Picture the edge of a folded, strand-rich protein. Greasy side chains such as Met1, Leu37, Leu85, Ile128 and Leu130 lie close to polar Gln129, to a flexible, glycine-containing loop around Gly10, and to the acids Glu11, Glu39 and Glu90. A binder here has to cover grease, satisfy polar groups and fit closely against glycine, all with one small surface. The target is a ricin B lectin domain-containing protein from Roseimaritima, and the binder is an 84-residue helical miniprotein. Everything I describe, structures and outcomes alike, is computed by a predictive model, and no experiment has confirmed any of it.

The target sequence, possibly one domain of a longer protein: MRIVILCPDGEHYVGAQENGLLYAQPTSARCWEKFQLEELSDGRFALKTIECHPLPNQYVRAEAGGGGNLIADRTQPDEHEKFTLESLPEGRLAIRTVNDLYWRADQSGGGALDCGATVPDAWEAFTIQLV

The starting binder, our first parent sequence: MSPRERAREQAENATEEEIREELDRLAEAIERMDEVELANLMAFLLHLYLLVKNKFSPELSERVAEVFGEATRQYERERERRRQ

A model of the two together, with the target as the first chain:
Amino acid sequence: MRIVILCPDGEHYVGAQENGLLYAQPTSARCWEKFQLEELSDGRFALKTIECHPLPNQYVRAEAGGGGNLIADRTQPDEHEKFTLESLPEGRLAIRTVNDLYWRADQSGGGALDCGATVPDAWEAFTIQLV
Amino acid sequence: MSPRERAREQAENATEEEIREELDRLAEAIERMDEVELANLMAFLLHLYLLVKNKFSPELSERVAEVFGEATRQYERERERRRQ
């Protein structure tokens, strides 16, 4: 399933930069903002960059299993590449790492993205869209 | 009940045909939903897709994805309308 991840502000998208580092600056969804979503056998999911990305088919990894950057640099999903979706009010979704820390868009979007949030609040409330 | 819990209940307790009937009802209702209803529907369909993909026929997961895409397009229209 090919998806885009809309930031909490409803204006910016999660993207993987040319070097694989994820960020929340893009205002449109092109090659760098589209991900292949894959279900894993344990009910968690993985995300990987698509064919037109400069680093294609690379799985998104949470540094240290959570707390740091998100980087698309893995050819196979191991524990740091496995995420859980958690429901939030109004149809929003939190994305949780193996170490129970959450994806977070600084200022709700428009800047940095990390996975260091301990509580899913406004900056952790994403929307996932099919493309 | 959250979109995730609703999807789990469907995937665990419903037949493929029951899920398909629900998807058809949801697809018919999309044009009447507001932005929050659509966001909840999209979250439900995402979870449902992940749960049914390896349990039921590929045709069912394709139908889920189709309805999800319809909901996404309507969601974008509702967002655009709200900003004008």

In the starting model, the binder's third and fourth helices supply most of the contacts, and its first helix adds one near the target's Ser87. Each trial changes the current parent sequence, and a change is carried forward only if it is predicted to improve on that parent.

Trial 1 is F68V. Phe68 sits on the binder's fourth helix, where its ring covers the target's Met1, Gln129 and Leu130. The substitution is predicted to underperform the parent sequence by a large margin, so Phe68 stays. Val68 keeps only Leu130, while contacts shift elsewhere, with the binder's Ala39 losing Gly91. A likely reason is size: valine is too small to cover what the aromatic ring covers.

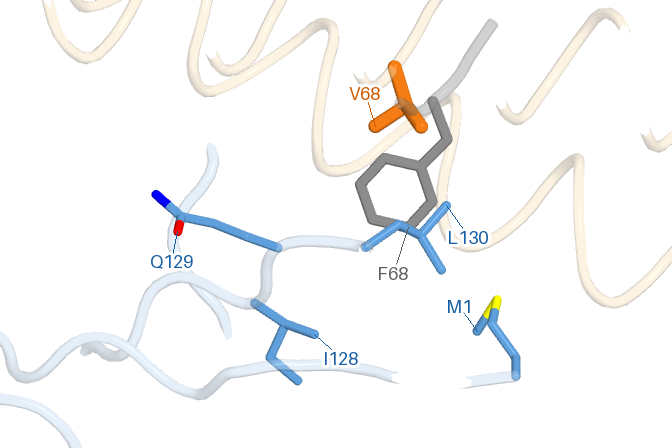
F68V beside the target's Met1, Ile128, Gln129 and Leu130, with the old side chain in gray, the new one in orange and target residues in blue. Here and below, any dashes link polar atoms that lie close in one sampled model; the text counts only contacts that most of the models share.

Trial 2 is N40H, on the third helix. Asn40 touches the target's Gly91 and hydrogen-bonds to its backbone. Modeling suggests that the binder retains its affinity for the target, and with no gain the parent sequence stands. His40 gives up that hydrogen bond but rests against both Glu90 and Gly91. Perhaps the added contact with Glu90 offsets the lost bond, since histidine is also polar and is larger.

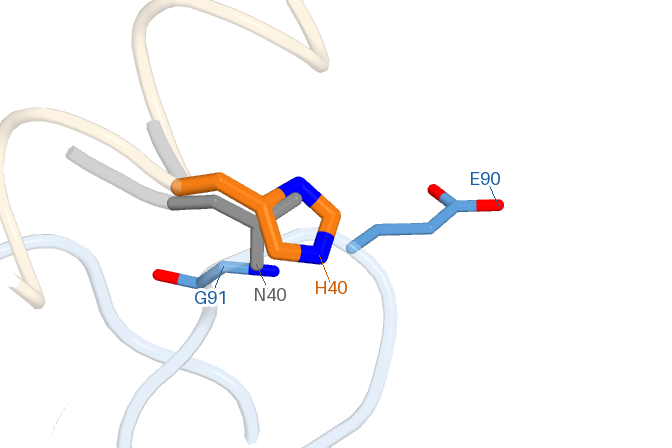
N40H beside the target's Glu90 and Gly91.

Trial 3 is A43V, one helical turn further along. Ala43 is a small side chain nestled against the target's Gly91 and Leu93. In the A43V variant, the bond with the target is predicted to be far weaker than in the parent sequence, which is kept. The model no longer places the binder reliably, so there are no new contacts to read. Valine's extra bulk may simply not fit where alanine does.

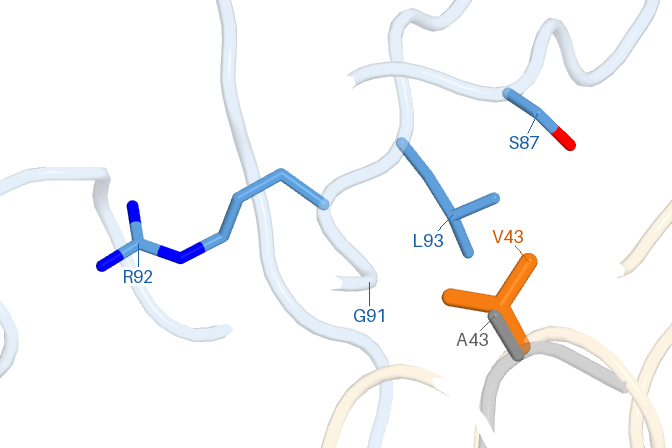
A43V laid onto the parent's pose, near the target's Ser87, Gly91, Arg92 and Leu93.

Trial 4 is Y75K, on the fourth helix. Tyr75 lays its ring against the target's Thr127. The lysine variant is predicted to fall far short of the parent sequence, and Tyr75 remains. Here too the modelled placement becomes unreliable, so we cannot say what Lys75 touches. The plausible inference is that a flexible charged chain cannot replace the aromatic surface.

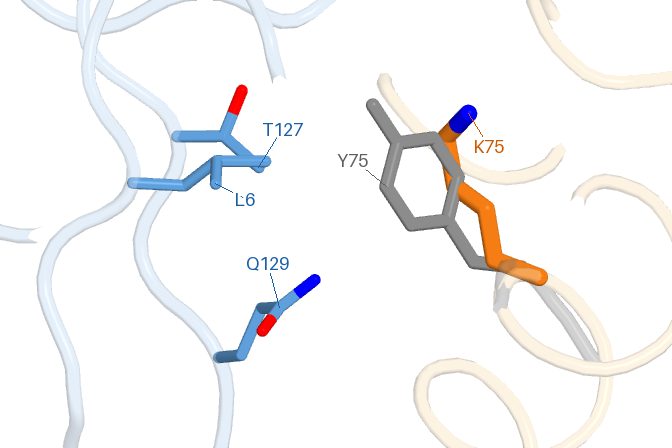
Y75K laid onto the parent's pose, near the target's Leu6, Thr127 and Gln129.

Trial 5 is R79H, one turn beyond Tyr75. The side chain of Arg79 hydrogen-bonds to the backbone of the target's Gly10. Upon this substitution, modeling suggests that the binder loses affinity for the target, a plain loss rather than a large one, and Arg79 is retained. Yet His79 keeps a hydrogen bond to Gly10's backbone and even rests against that glycine. The listed contacts therefore do not explain the drop.

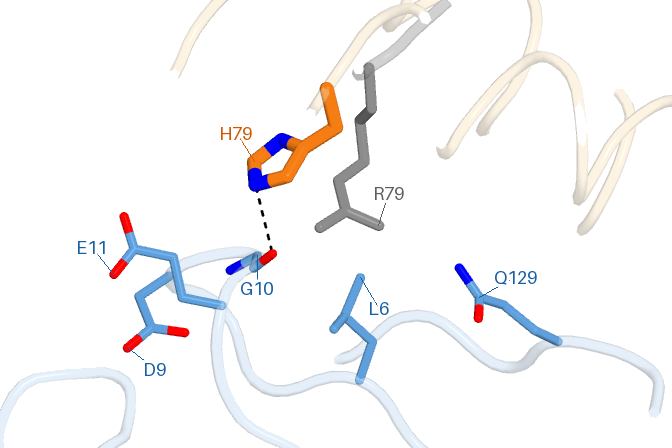
R79H beside the target's Leu6, Asp9, Gly10, Glu11 and Gln129.

Trial 6 is S2T, in the loop before the first helix. Ser2 only grazes the target's Ser87. With threonine there, the bond with the target is predicted to be about as strong as in the parent sequence, so nothing is carried forward. Thr2 does make fuller contact with Ser87. One extra methyl group at the rim of the interface probably adds too little to matter.

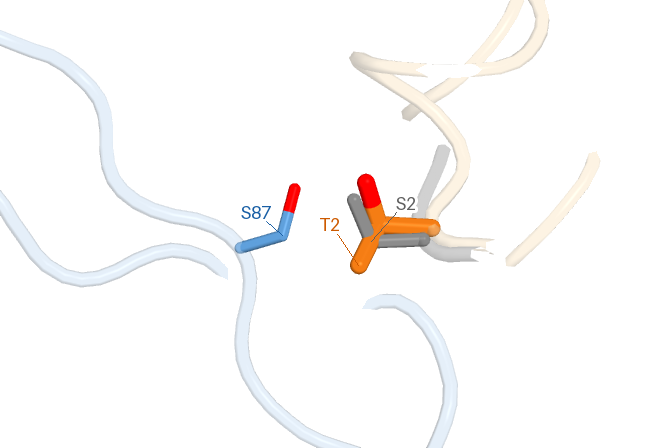
S2T beside the target's Ser87.

Trial 7 is A43F, which returns to the small residue facing the target's Gly91 and Leu93, this time with a large aromatic ring. The variant is predicted to underperform the parent sequence by a wide margin, and Ala43 stays. As with valine, the model finds no dependable placement, so the new contacts are unknown. Both results fit the idea that this position has little room for bulk.

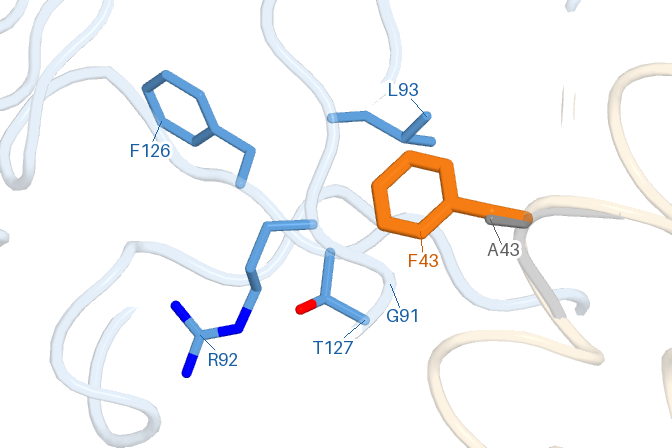
A43F laid onto the parent's pose, near the target's Gly91, Arg92, Leu93, Phe126 and Thr127.

Trial 8 is P3L, at the start of the first helix. Pro3 has only marginal contact with the target's Ser87. Modeling suggests that the binder loses affinity for the target upon this substitution, again a plain loss, and Pro3 is kept. Leu3 skims Ser87 and Gly91 without settling on either, and the distant Arg83 loses its salt bridge with the target's Glu11. Whether that distant loss matters is unclear from this trial alone; the local contacts offer no explanation.

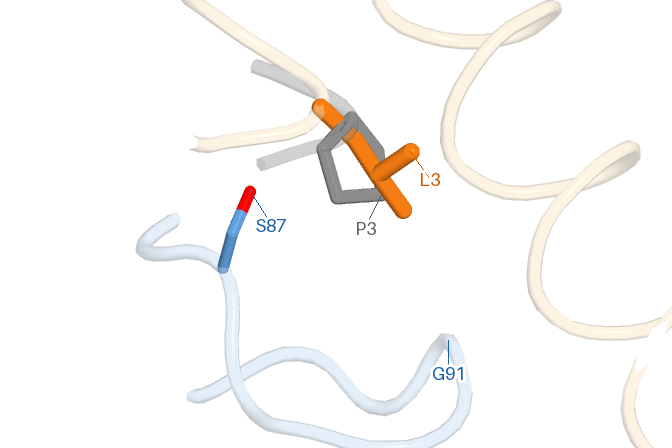
P3L beside the target's Ser87 and Gly91.

Trial 9 is F68H, back at the ring that covers the target's Met1, Gln129 and Leu130. In this variant, the bond with the target is predicted to be far weaker than in the parent sequence, which again stands. His68 still reaches Gln129 and Leu130 but drops Met1, and several third-helix contacts rearrange. Histidine is aromatic too, so a ring alone does not seem enough; its smaller size and greater polarity probably suit this greasy patch poorly.

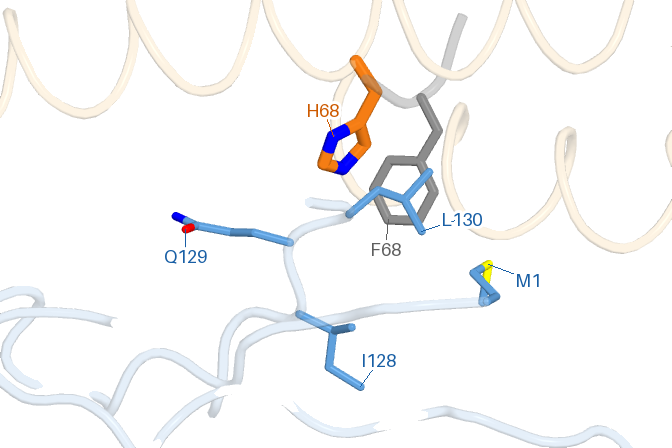
F68H beside the target's Met1, Ile128, Gln129 and Leu130.

Trial 10 is R4E, on the first helix. It reverses the charge of a residue whose own backbone hydrogen-bonds to the target's Ser87. The variant is predicted to outperform the parent sequence, and R4E is carried forward. Glu4 keeps the backbone bond, while the binder's His47 gains a hydrogen bond to Ser87 and Leu50 gains contact with Leu85. The target's Arg96 lies near this region, so a negative charge may simply be more welcome than a positive one.

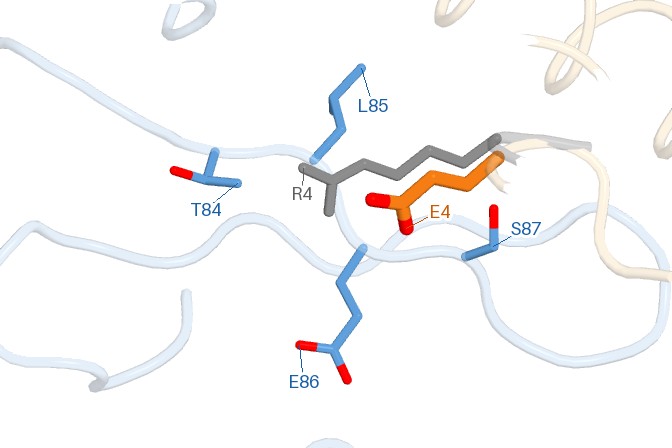
R4E beside the target's Thr84, Leu85, Glu86 and Ser87.

Trial 11 is H47M, made on the parent that now carries Glu4. His47, on the third helix, touches the target's Leu85 and Leu93 and hydrogen-bonds to Ser87. Modeling suggests that the binder gains affinity for the target, so H47M joins R4E in the new parent sequence. Met47 rests on Leu85 and Glu86, giving up Leu93 and the hydrogen bond. Elsewhere, Glu4's side chain now bonds to Ser87's backbone, and Tyr75 also touches Gln129. A flexible, nonpolar chain plausibly suits Leu85 better than histidine does.

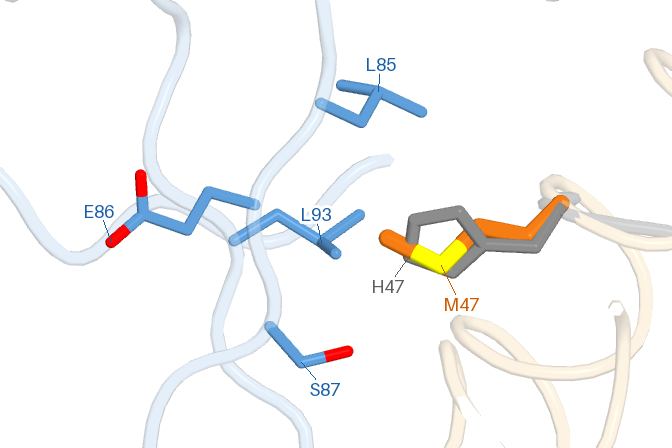
H47M beside the target's Leu85, Glu86, Ser87 and Leu93.

Trial 12 is M42N, also on the third helix. Met42 lies against the target's Gln129. With asparagine, the bond with the target is predicted to be far weaker than in the parent sequence, so Met42 stays. Asn42 holds no lasting contact with the target. It is shorter and more polar than methionine, and it likely forfeits the nonpolar contact without gaining a polar one.

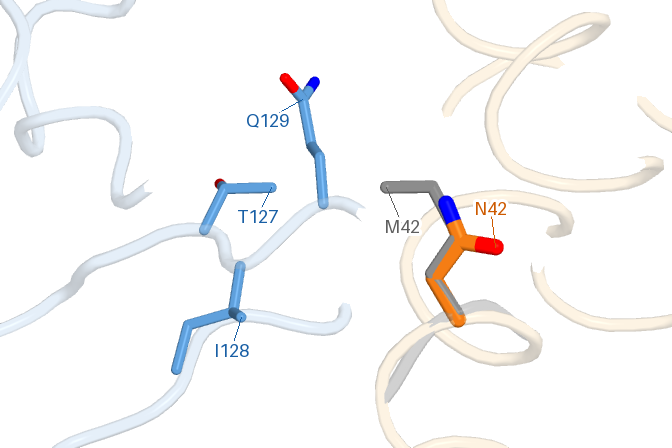
M42N beside the target's Thr127, Ile128 and Gln129.

Trial 13 is Y49V, further along the same helix. Tyr49 places its ring against the target's Met1. The valine variant is predicted to do far worse than the parent sequence, and Tyr49 is retained. Val49 still touches Met1, so the contact survives in name. The likely difference is extent, because valine offers much less surface than tyrosine.

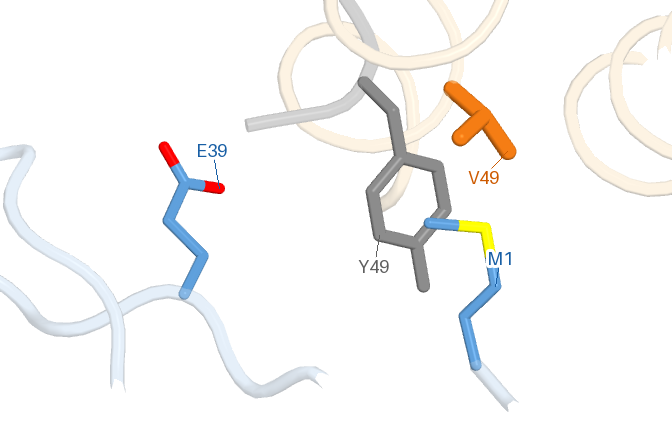
Y49V beside the target's Met1 and Glu39.

Trial 14 is F68H once more, now in the parent carrying Glu4 and Met47. Phe68 still covers the target's Met1, Gln129 and Leu130. Modeling suggests a large loss of affinity for the target, and Phe68 stays. As before, His68 keeps Gln129 and Leu130 but not Met1. This time Glu4 also loses both of its hydrogen bonds to Ser87. The same inference holds in both backgrounds: histidine is too small and too polar to stand in here.

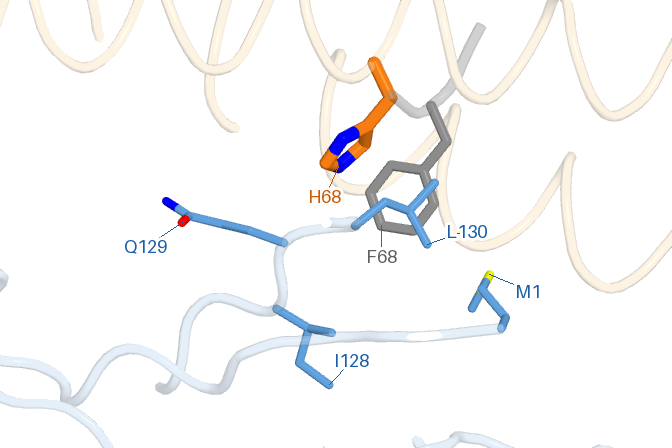
F68H in the newer parent, beside the target's Met1, Ile128, Gln129 and Leu130.

Trial 15 is R83A, near the end of the fourth helix. Arg83 forms a salt bridge with the target's Glu11. In the alanine variant, the bond with the target is predicted to be about as strong as in the parent sequence, and the parent is left unchanged. Ala83 has no lasting contact with the target. The salt bridge therefore seems to contribute little, perhaps because charged groups at an exposed edge are also well served by water.

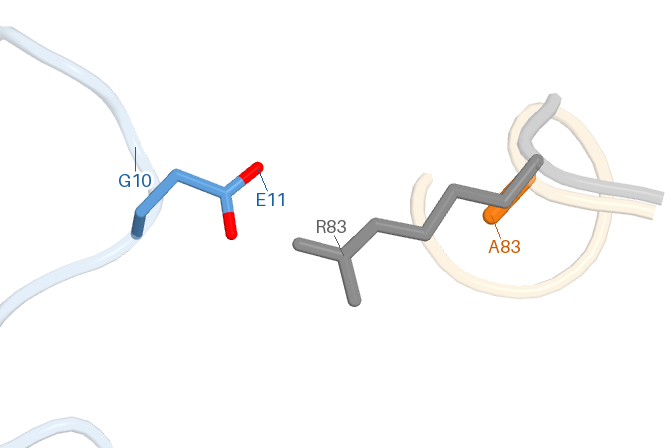
R83A beside the target's Gly10 and Glu11.

Trial 16 is E4R, which restores the original arginine while keeping Met47. Glu4 bonds to the target's Ser87 through its own backbone and also through its side chain. The variant is predicted to underperform the parent sequence, a plain loss, so Glu4 stays. Arg4 keeps the backbone bond but not the side-chain one, and it sits near the target's Arg96. Repulsion between like charges is a reasonable explanation. Arg83's salt bridge disappears as well, though trial 15 suggests that loss is cheap.

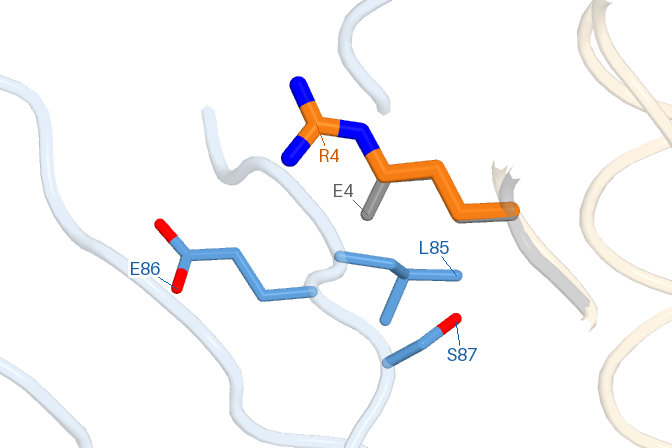
E4R beside the target's Leu85, Glu86 and Ser87.

Trial 17 is M42Q, at the methionine that lies against the target's Gln129. Modeling suggests that the binder loses affinity for the target, plainly but less severely than with asparagine, and Met42 is kept. Gln42 only brushes Thr127, Ile128 and Gln129. Glutamine is closer to methionine in length but still polar, so length may recover part of the fit and not all of it.

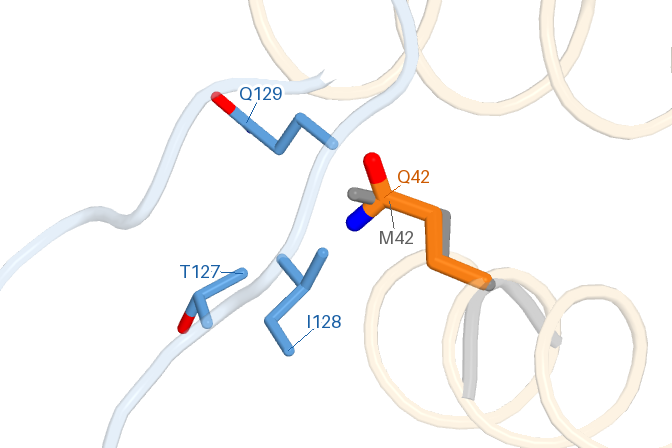
M42Q beside the target's Thr127, Ile128 and Gln129.

The best design is therefore the parent from trial 11, carrying R4E/H47M. It is predicted to be far better than the starting binder, and the model is confident in its interface.

The final binder: MSPEERAREQAENATEEEIREELDRLAEAIERMDEVELANLMAFLLMLYLLVKNKFSPELSERVAEVFGEATRQYERERERRRQ

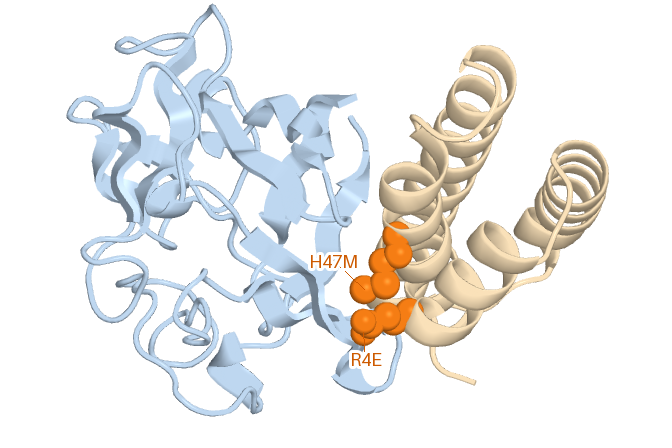
The whole final complex, with the target in pale blue, the binder in pale orange and the side chains that differ from the start shown as orange spheres.

So what does this target want from a binder? The predictions favor a nonpolar core on the third and fourth helices. Position 68 needs a full phenylalanine over the target's Met1 and Leu130; valine and histidine both fall far short. Position 49 favors tyrosine over valine against Met1, and position 75 favors tyrosine over lysine near Thr127. Position 42 wants methionine against Gln129, and shortening the side chain as well as making it polar looks worse than making it polar alone. Position 47 favors methionine over histidine beside Leu85, although that was tested only with Glu4 present.

Next to Gly91, the advice reverses. Position 43 should stay small, since both larger side chains tried there are predicted to be very costly. Position 40 tolerates either asparagine or histidine.

Charge matters most clearly at position 4, where glutamate is favored over arginine in both directions of the swap, probably because the target's Arg96 is near. At position 79, arginine is favored over histidine, for reasons the contacts do not reveal. The salt bridge from position 83 to Glu11 looks dispensable, which is a useful caution: a contact that looks impressive in a model need not carry the interface. At the rim, threonine at position 2 changes little, while leucine at position 3 is best avoided. When designing against this site, then, the predictions favor protecting the large nonpolar side chains first, leaving the glycine its space, and keeping positive charge away from Arg96.